Student: The target is a T9SS type A sorting domain-containing protein from Paramuribaculum intestinale, and the binder is a nanobody.

Target sequence: MPDIMVGEGMLTLNAATGKSETFHIYGITGQLIKRLEIKAGDSAQLELQRGVYIVKCSHWARKIMVK

Starting nanobody: QVQLQESGGGLVQPGGSLRLSCAASGFTSSDALMSWVRQAPGEGREWVSDIFVRSGATFYADSVKGRFTIARDNVKNTLYLLMDSLKSDDTAVYYCARVDLDDDLDRFGLDHWGQGTQVTVSS

The predicted pose of the binder on its target:
């Protein structure tokens, strides 16, 4: 299962083992902030300003708050 | 209780057209991200298209750009996917999904999914 971790000013994105994952990060008005493809079992970190974002991957979409 | 119900799937020839509908009920939020997601047999899920309800911003997967159109009827609270120039590799179950954006009741805003409607493109 792909996964995320929200920290201060930062979002960590984890691809599941065995499958590459594409993440889309949107602002709440629909602006595309970033599109990232992450290789199977890998992680990436993204610096983000304070705010509310939507993170979307192959399995789920979630609203998050970055402090 | 919140519900999403897809309809409009069916069997169609290559090059044909279909319109999918997703009726939403029980949601109290007026601001959301709504999406179409599809899953072909033996494949993972593919996000097809998104619409941000308030701003009207839309997004499409590269595989459907120029052929599919996402639209919403605010009065009927219904999401549509207009599919033109259908190909055999568009064959999938199509799901409607929603994330409420103006609701602060959860630790994360969780997505909701319908049960899906089958689209089959067969020569």
């Amino acid at each position: 299962m792909p996964d995320i971790m929200v920290g201060e000013g930062m979002l960590t994105l984890n691809a599941a083992t065995g499958k590459s994952e594409t993440f889309h990060i949107y602002g709440i008005t629909g602006q595309l902030i970033k599109r990232l493809e992450i290789k199977a079992g890998d992680s990436a970190q993204l610096e983000l300003q304070r705010g509310v974002y939507i993170v979307k991957c192959s399995h789920w979409a979630r609203k998050i708050m970055v402090k | 209780q919140v519900q999403l119900q897809e309809s409009g799937g069916g069997l169609v020839q290559p090059g044909g057209s279909l319109r999918l509908s997703c009726a939403a009920s029980g949601f109290t939020s007026s601001d959301a991200l709504m999406s179409w997601v599809r899953q072909a047999p033996g494949e993972g899920r593919e996000w097809v298209s998104d619409i941000f309800v308030r701003s009207g911003a839309t997004f499409y997967a590269d595989s459907v750009k120029g052929r599919f159109t996402i639209a919403r009827d605010n009065v009927k609270n219904t999401l549509y996917l207009l599919m033109d120039s259908l190909k055999s590799d568009d064959t999938a179950v199509y799901y409607c999904a929603r994330v409420d954006l103006d609701d602060d009741l959860d630790r994360f805003g969780l997505d909701h999914w319908g049960q899906g409607t089958q689209v089959t493109v067969s020569s």

With residues numbered sequentially along each chain, not by an antibody scheme, how does this design sit?

Tutor: All structures and binding effects here are computed, with no experimental measurements behind them. In CDR2, the nanobody's F52 rests against target Y26, I28, T29 and G30, while its D50 forms a salt bridge with target K56. CDR3 runs along the target from W60 to I64, making several backbone hydrogen bonds. Framework residues R45 and W47 meet the target's stretch from K56 to A61.

Student: Calling the best design so far the parent, what does F52K do in CDR2?

Tutor: The modelled interaction gets much weaker. The parent's ring lies against target Y26 and the adjoining loop, whereas the lysine mutant cannot be placed reliably. A flexible, charged chain is probably a poor substitute for that flat, nonpolar surface.

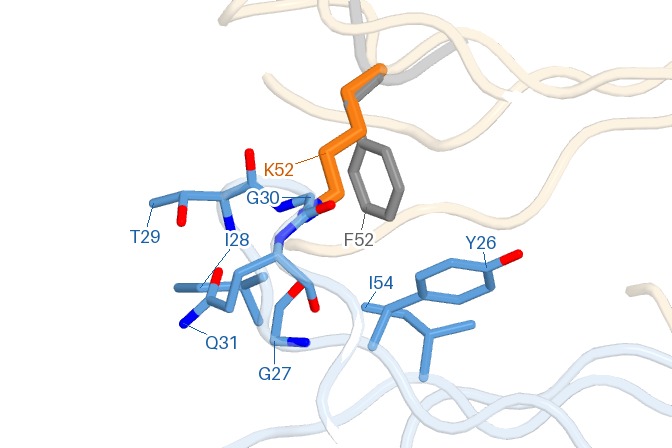
F52K is laid onto the parent's pose near target Y26, I28, T29 and G30, with the old side chain gray, the new one orange and target residues blue. Dashes in these pictures mark polar contacts in a single prediction; the text counts only contacts that most of the models share.

Student: What about G109A, in CDR3?

Tutor: That mutant is a poorer predicted binder. The parent's G109 shares a backbone-to-backbone hydrogen bond with target K63, and with alanine no dependable pose emerges. Even a methyl group may crowd this close approach.

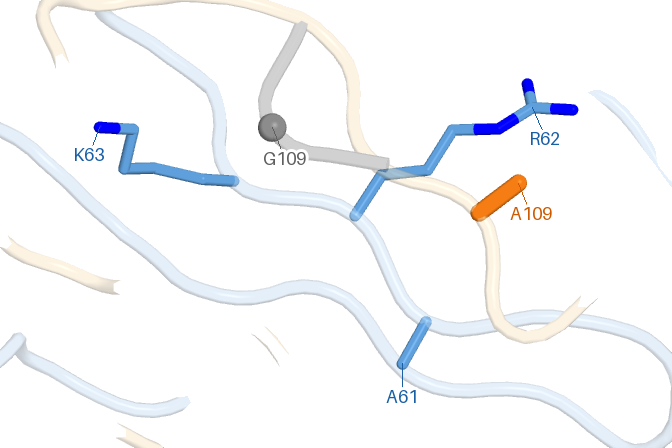
G109A is overlaid on the parent's pose beside target A61, R62 and K63.

Student: And G109H?

Tutor: Predicted binding weakens here too. The docking becomes uncertain, so the fate of the bond to target K63 is unknown. Besides needing little room, glycine allows backbone angles that other residues resist, which could matter in this loop.

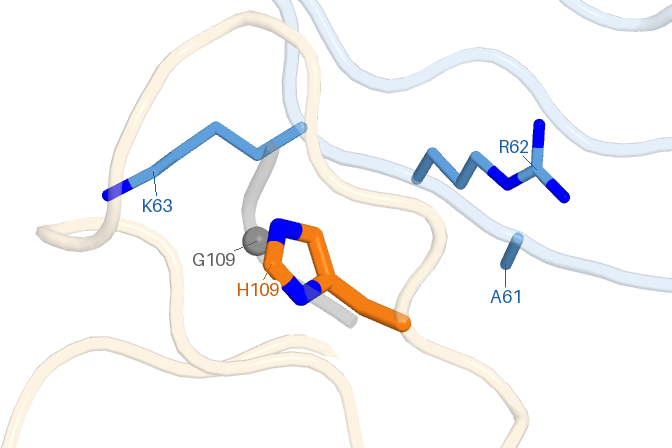
G109H is placed on the parent's pose with target A61, R62 and K63.

Student: How does G109Y fare?

Tutor: It is a far poorer predicted binder, with no settled position on the target. A bulky ring is plausibly hard to fit where glycine lets the two backbones meet.

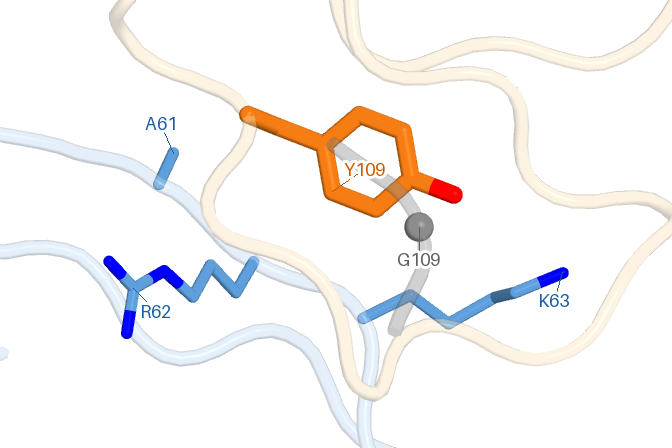
G109Y is superimposed on the parent's pose near target A61, R62 and K63.

Student: What happens with D103S, also in CDR3?

Tutor: The modelled interaction gets weaker. The parent's D103 hydrogen-bonds to target K63 through its own backbone, which serine could do in principle, yet the mutant lacks a reliable pose. Perhaps aspartate helps shape the loop.

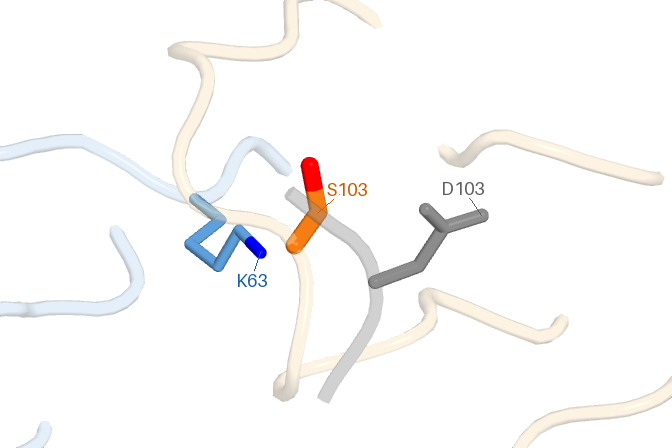
D103S is laid onto the parent's pose beside target K63.

Student: What does G109D give?

Tutor: A much poorer predicted binder. An acid might seem suited to target K63, but glycine's bond is to that lysine's backbone, and the mutant finds no convincing placement. Crowding or backbone strain would fit all four replacements here.

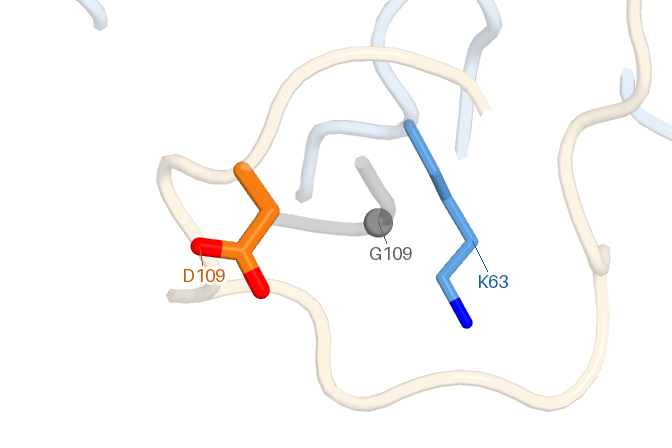
G109D is overlaid on the parent's pose next to target K63.

Student: And D103G?

Tutor: Binding is predicted to weaken. Glycine retains the backbone atoms that bond to target K63, but the complex is no longer well defined. As with serine, the loop may lose some support from the side chain.

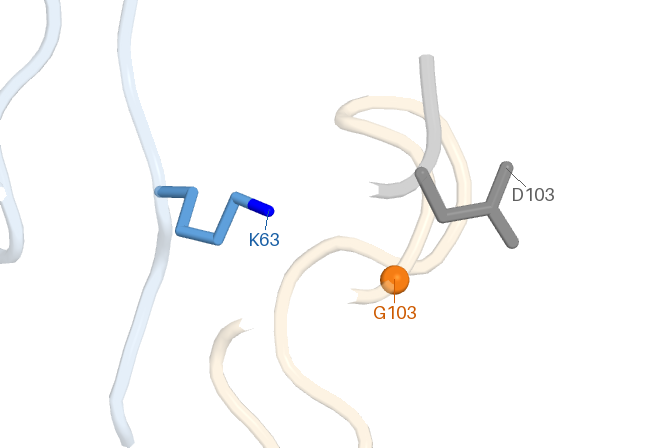
D103G is shown with target K63.

Student: How about L101H, in the same loop?

Tutor: The modelled interaction becomes far weaker. Leucine sits against target I54 while its backbone bonds to target K63, and histidine yields no trustworthy arrangement. Its polar ring probably suits the nonpolar isoleucine badly.

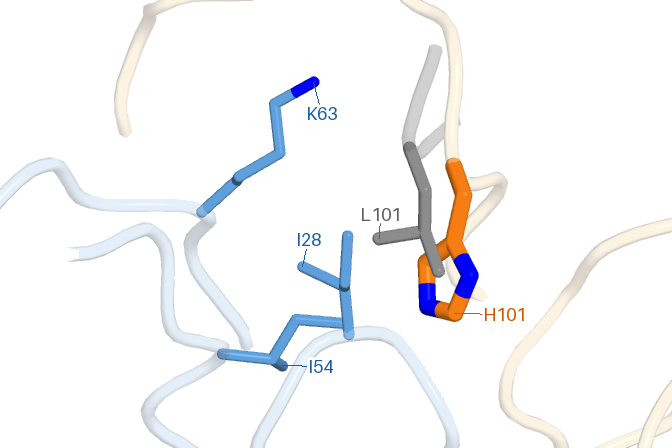
L101H appears with target I28, I54 and K63.

Student: What does V99L do in CDR3?

Tutor: It makes a better predicted binder and becomes the parent. Valine touches target A61, while the longer leucine reaches both A61 and R62, which may fill the interface more fully. The framework contacts shift too: binder W47 trades packing against target A61 for target H24, and binder R45 and W47 lose their hydrogen bonds to the target's backbone.

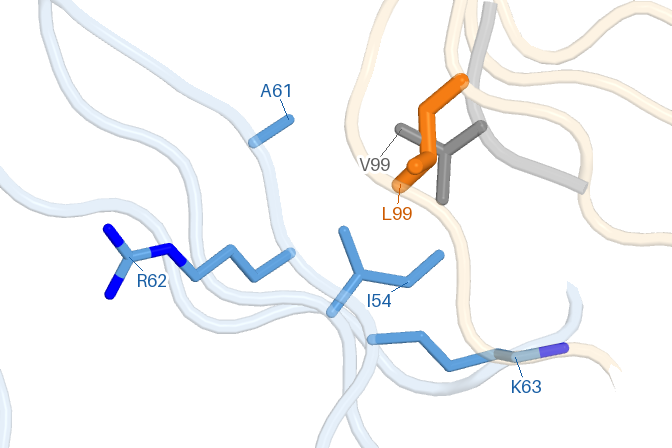
V99L is shown among target I54, A61, R62 and K63.

Student: With V99L in place, what about S55T in CDR2?

Tutor: The modelled interaction gets weaker. Threonine keeps serine's hydrogen bond to the backbone of target T29 and adds packing against that residue, so the contacts do not explain the decline.

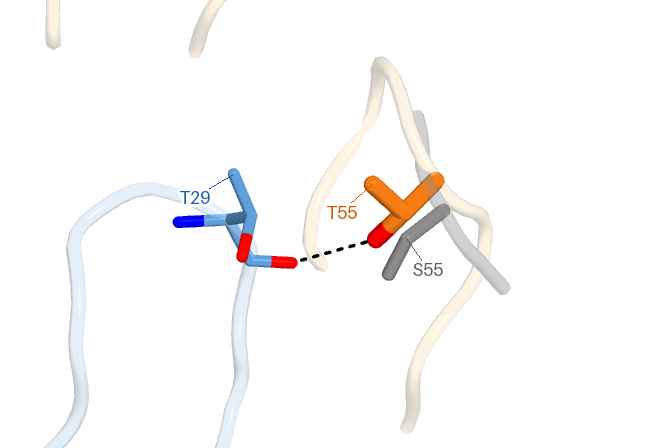
S55T appears beside target T29.

Student: And F52Y?

Tutor: This mutant is a much poorer predicted binder. In the current parent, F52 nestles against target Y26, G30 and I54, but with tyrosine the placement is uncertain. The added hydroxyl may lack room or a bonding partner. Together with the lysine result, this suggests a preference for a nonpolar ring.

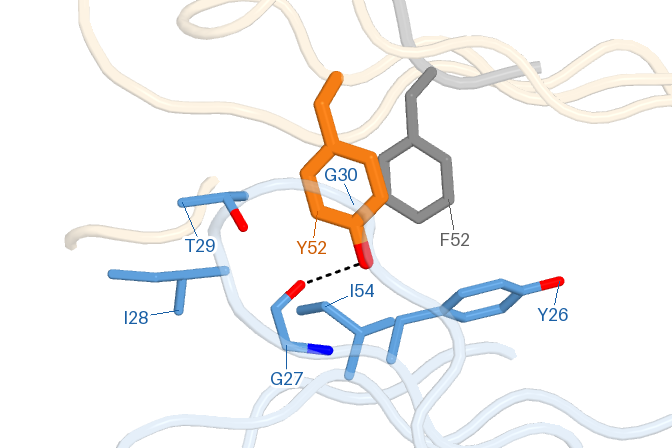
F52Y is shown with target Y26 through G30 and I54.

Student: What comes of D111E, in CDR3?

Tutor: The modelled interaction gets much stronger, and the parent is now V99L/D111E. Aspartate lies against target W60 and hydrogen-bonds to the backbone of target A61. Glutamate keeps both contacts, adds packing with A61 and forms a salt bridge with target K56. Its extra methylene probably supplies the necessary reach. Elsewhere, binder D50 gains packing against target Y26, and binder L101 against target K63.

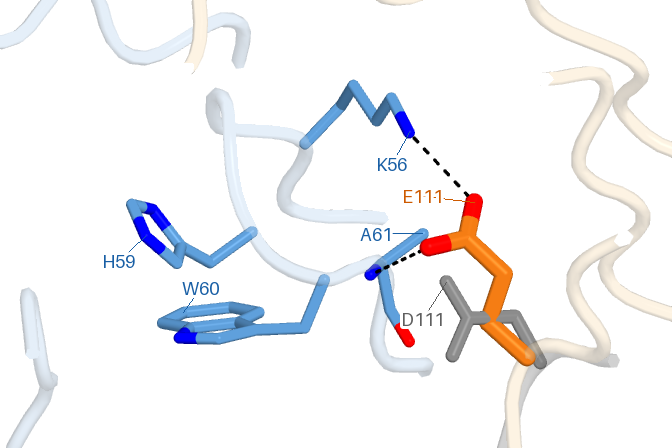
D111E is shown among target K56, H59, W60 and A61.

Student: How does D103N compare with that parent?

Tutor: Predicted binding is essentially unchanged, so aspartate stays. The backbone hydrogen bond to target K63 gives way to a glancing contact, suggesting that neither this bond nor the charge is essential. Asparagine may preserve a shape that serine and glycine cannot, although those replacements come from a different parent.

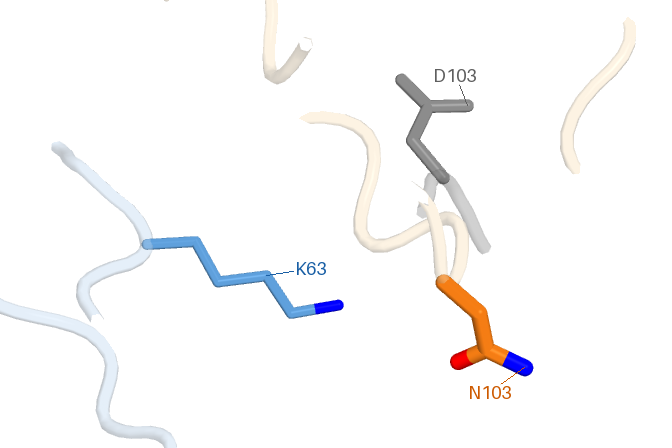
D103N appears next to target K63.

Student: And L105Q, further along CDR3?

Tutor: The modelled interaction holds about level, and the parent keeps leucine. That leucine contacts target V52, K63 and M65, whereas glutamine has no consistent partner, and binder L101 also loses its packing with target K63. The contacts do not explain why this costs so little.

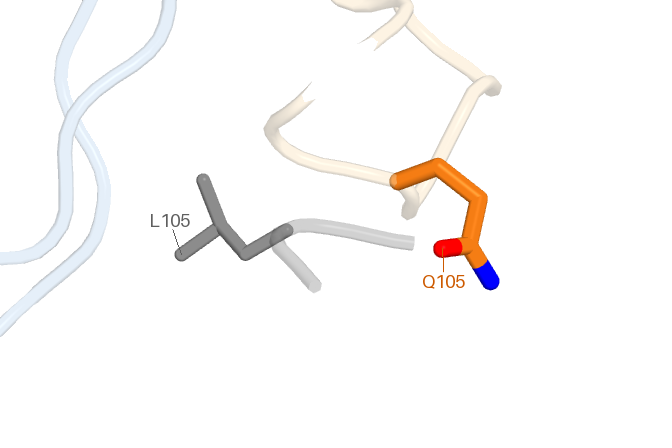
L105Q is shown with the parent laid onto the new pose and no target residue close enough to draw.

Student: What does E111R do?

Tutor: It gives a far poorer predicted binder, without a dependable pose. Glutamate pairs with target K56, so arginine would put a larger, positive group near that lysine, probably turning attraction into repulsion.

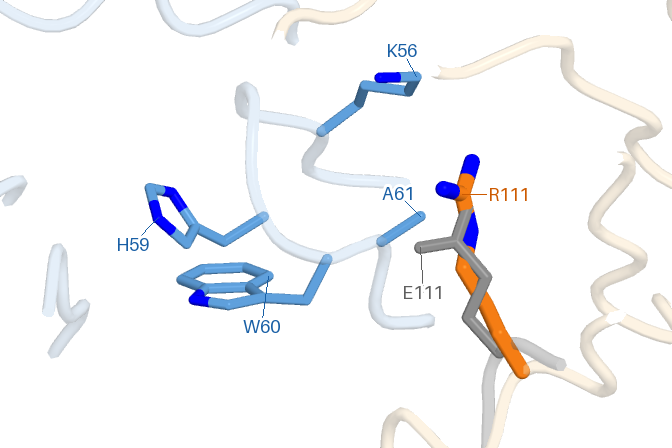
E111R is shown with target K56, H59, W60 and A61.

Student: And E111L?

Tutor: The modelled interaction weakens sharply. Leucine only grazes target A61, giving up glutamate's salt bridge, hydrogen bond and packing. Binder S35 also loses its hydrogen bond to target K56, while binder R45 and W47 lose contact with target S58 and H24, respectively. Binder D50 picks up a salt bridge with target K56, apparently too little to compensate.

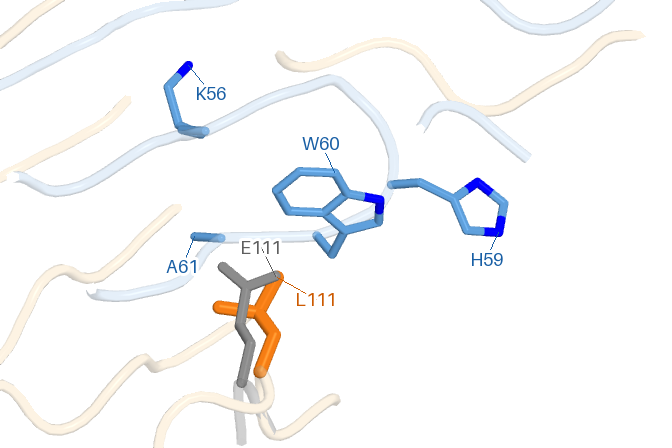
E111L appears near target K56, H59, W60 and A61.

Student: What about E111P?

Tutor: Predicted binding is much weaker, and the mutant cannot be positioned with confidence. Like arginine and leucine, proline has no carboxylate to offer target K56, and its ring may also distort the loop. Glutamate stays.

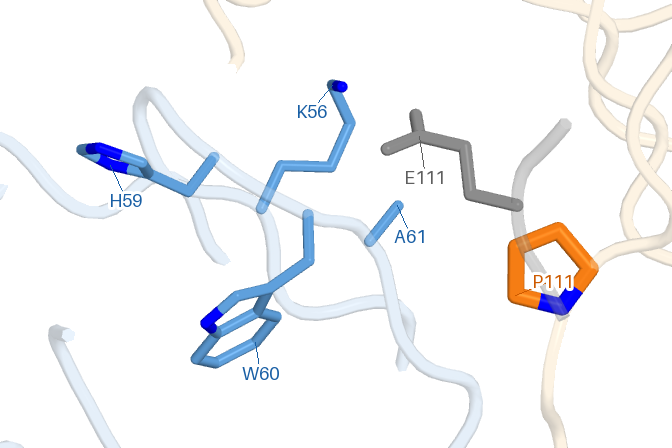
E111P is shown beside target K56, H59, W60 and A61.

Student: Which design comes out best overall?

Tutor: V99L/D111E is a far better predicted binder than the starting nanobody, though confidence in its modelled interface is only moderate.

Final sequence: QVQLQESGGGLVQPGGSLRLSCAASGFTSSDALMSWVRQAPGEGREWVSDIFVRSGATFYADSVKGRFTIARDNVKNTLYLLMDSLKSDDTAVYYCARLDLDDDLDRFGLEHWGQGTQVTVSS

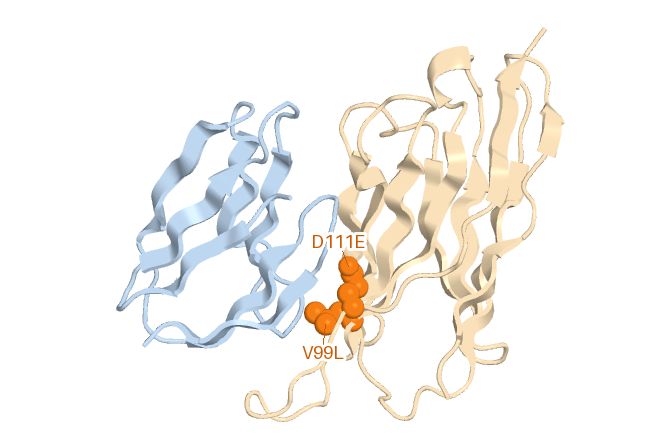
The whole final complex shows the target in pale blue and the binder in pale orange, with the V99L/D111E side chains as orange spheres.

Student: So what does this target want from a binder?

Tutor: The predictions favor an acid at binder position 111 long enough to reach target K56, and leucine at 99 to cover target A61 and R62. They also favor nonpolar packing around target Y26 and I54, supplied by the binder's F52 and L101. Glycine is preferred at 109, at least in the starting design, and serine over threonine at 55. There is some latitude at 103, which accepts asparagine, and at 105, which accepts glutamine.

The replacements to avoid in the binder, by these predictions, are more polar groups at 52 or 101, added side chains at 109, serine or glycine at 103, and those that remove or reverse the negative charge at 111.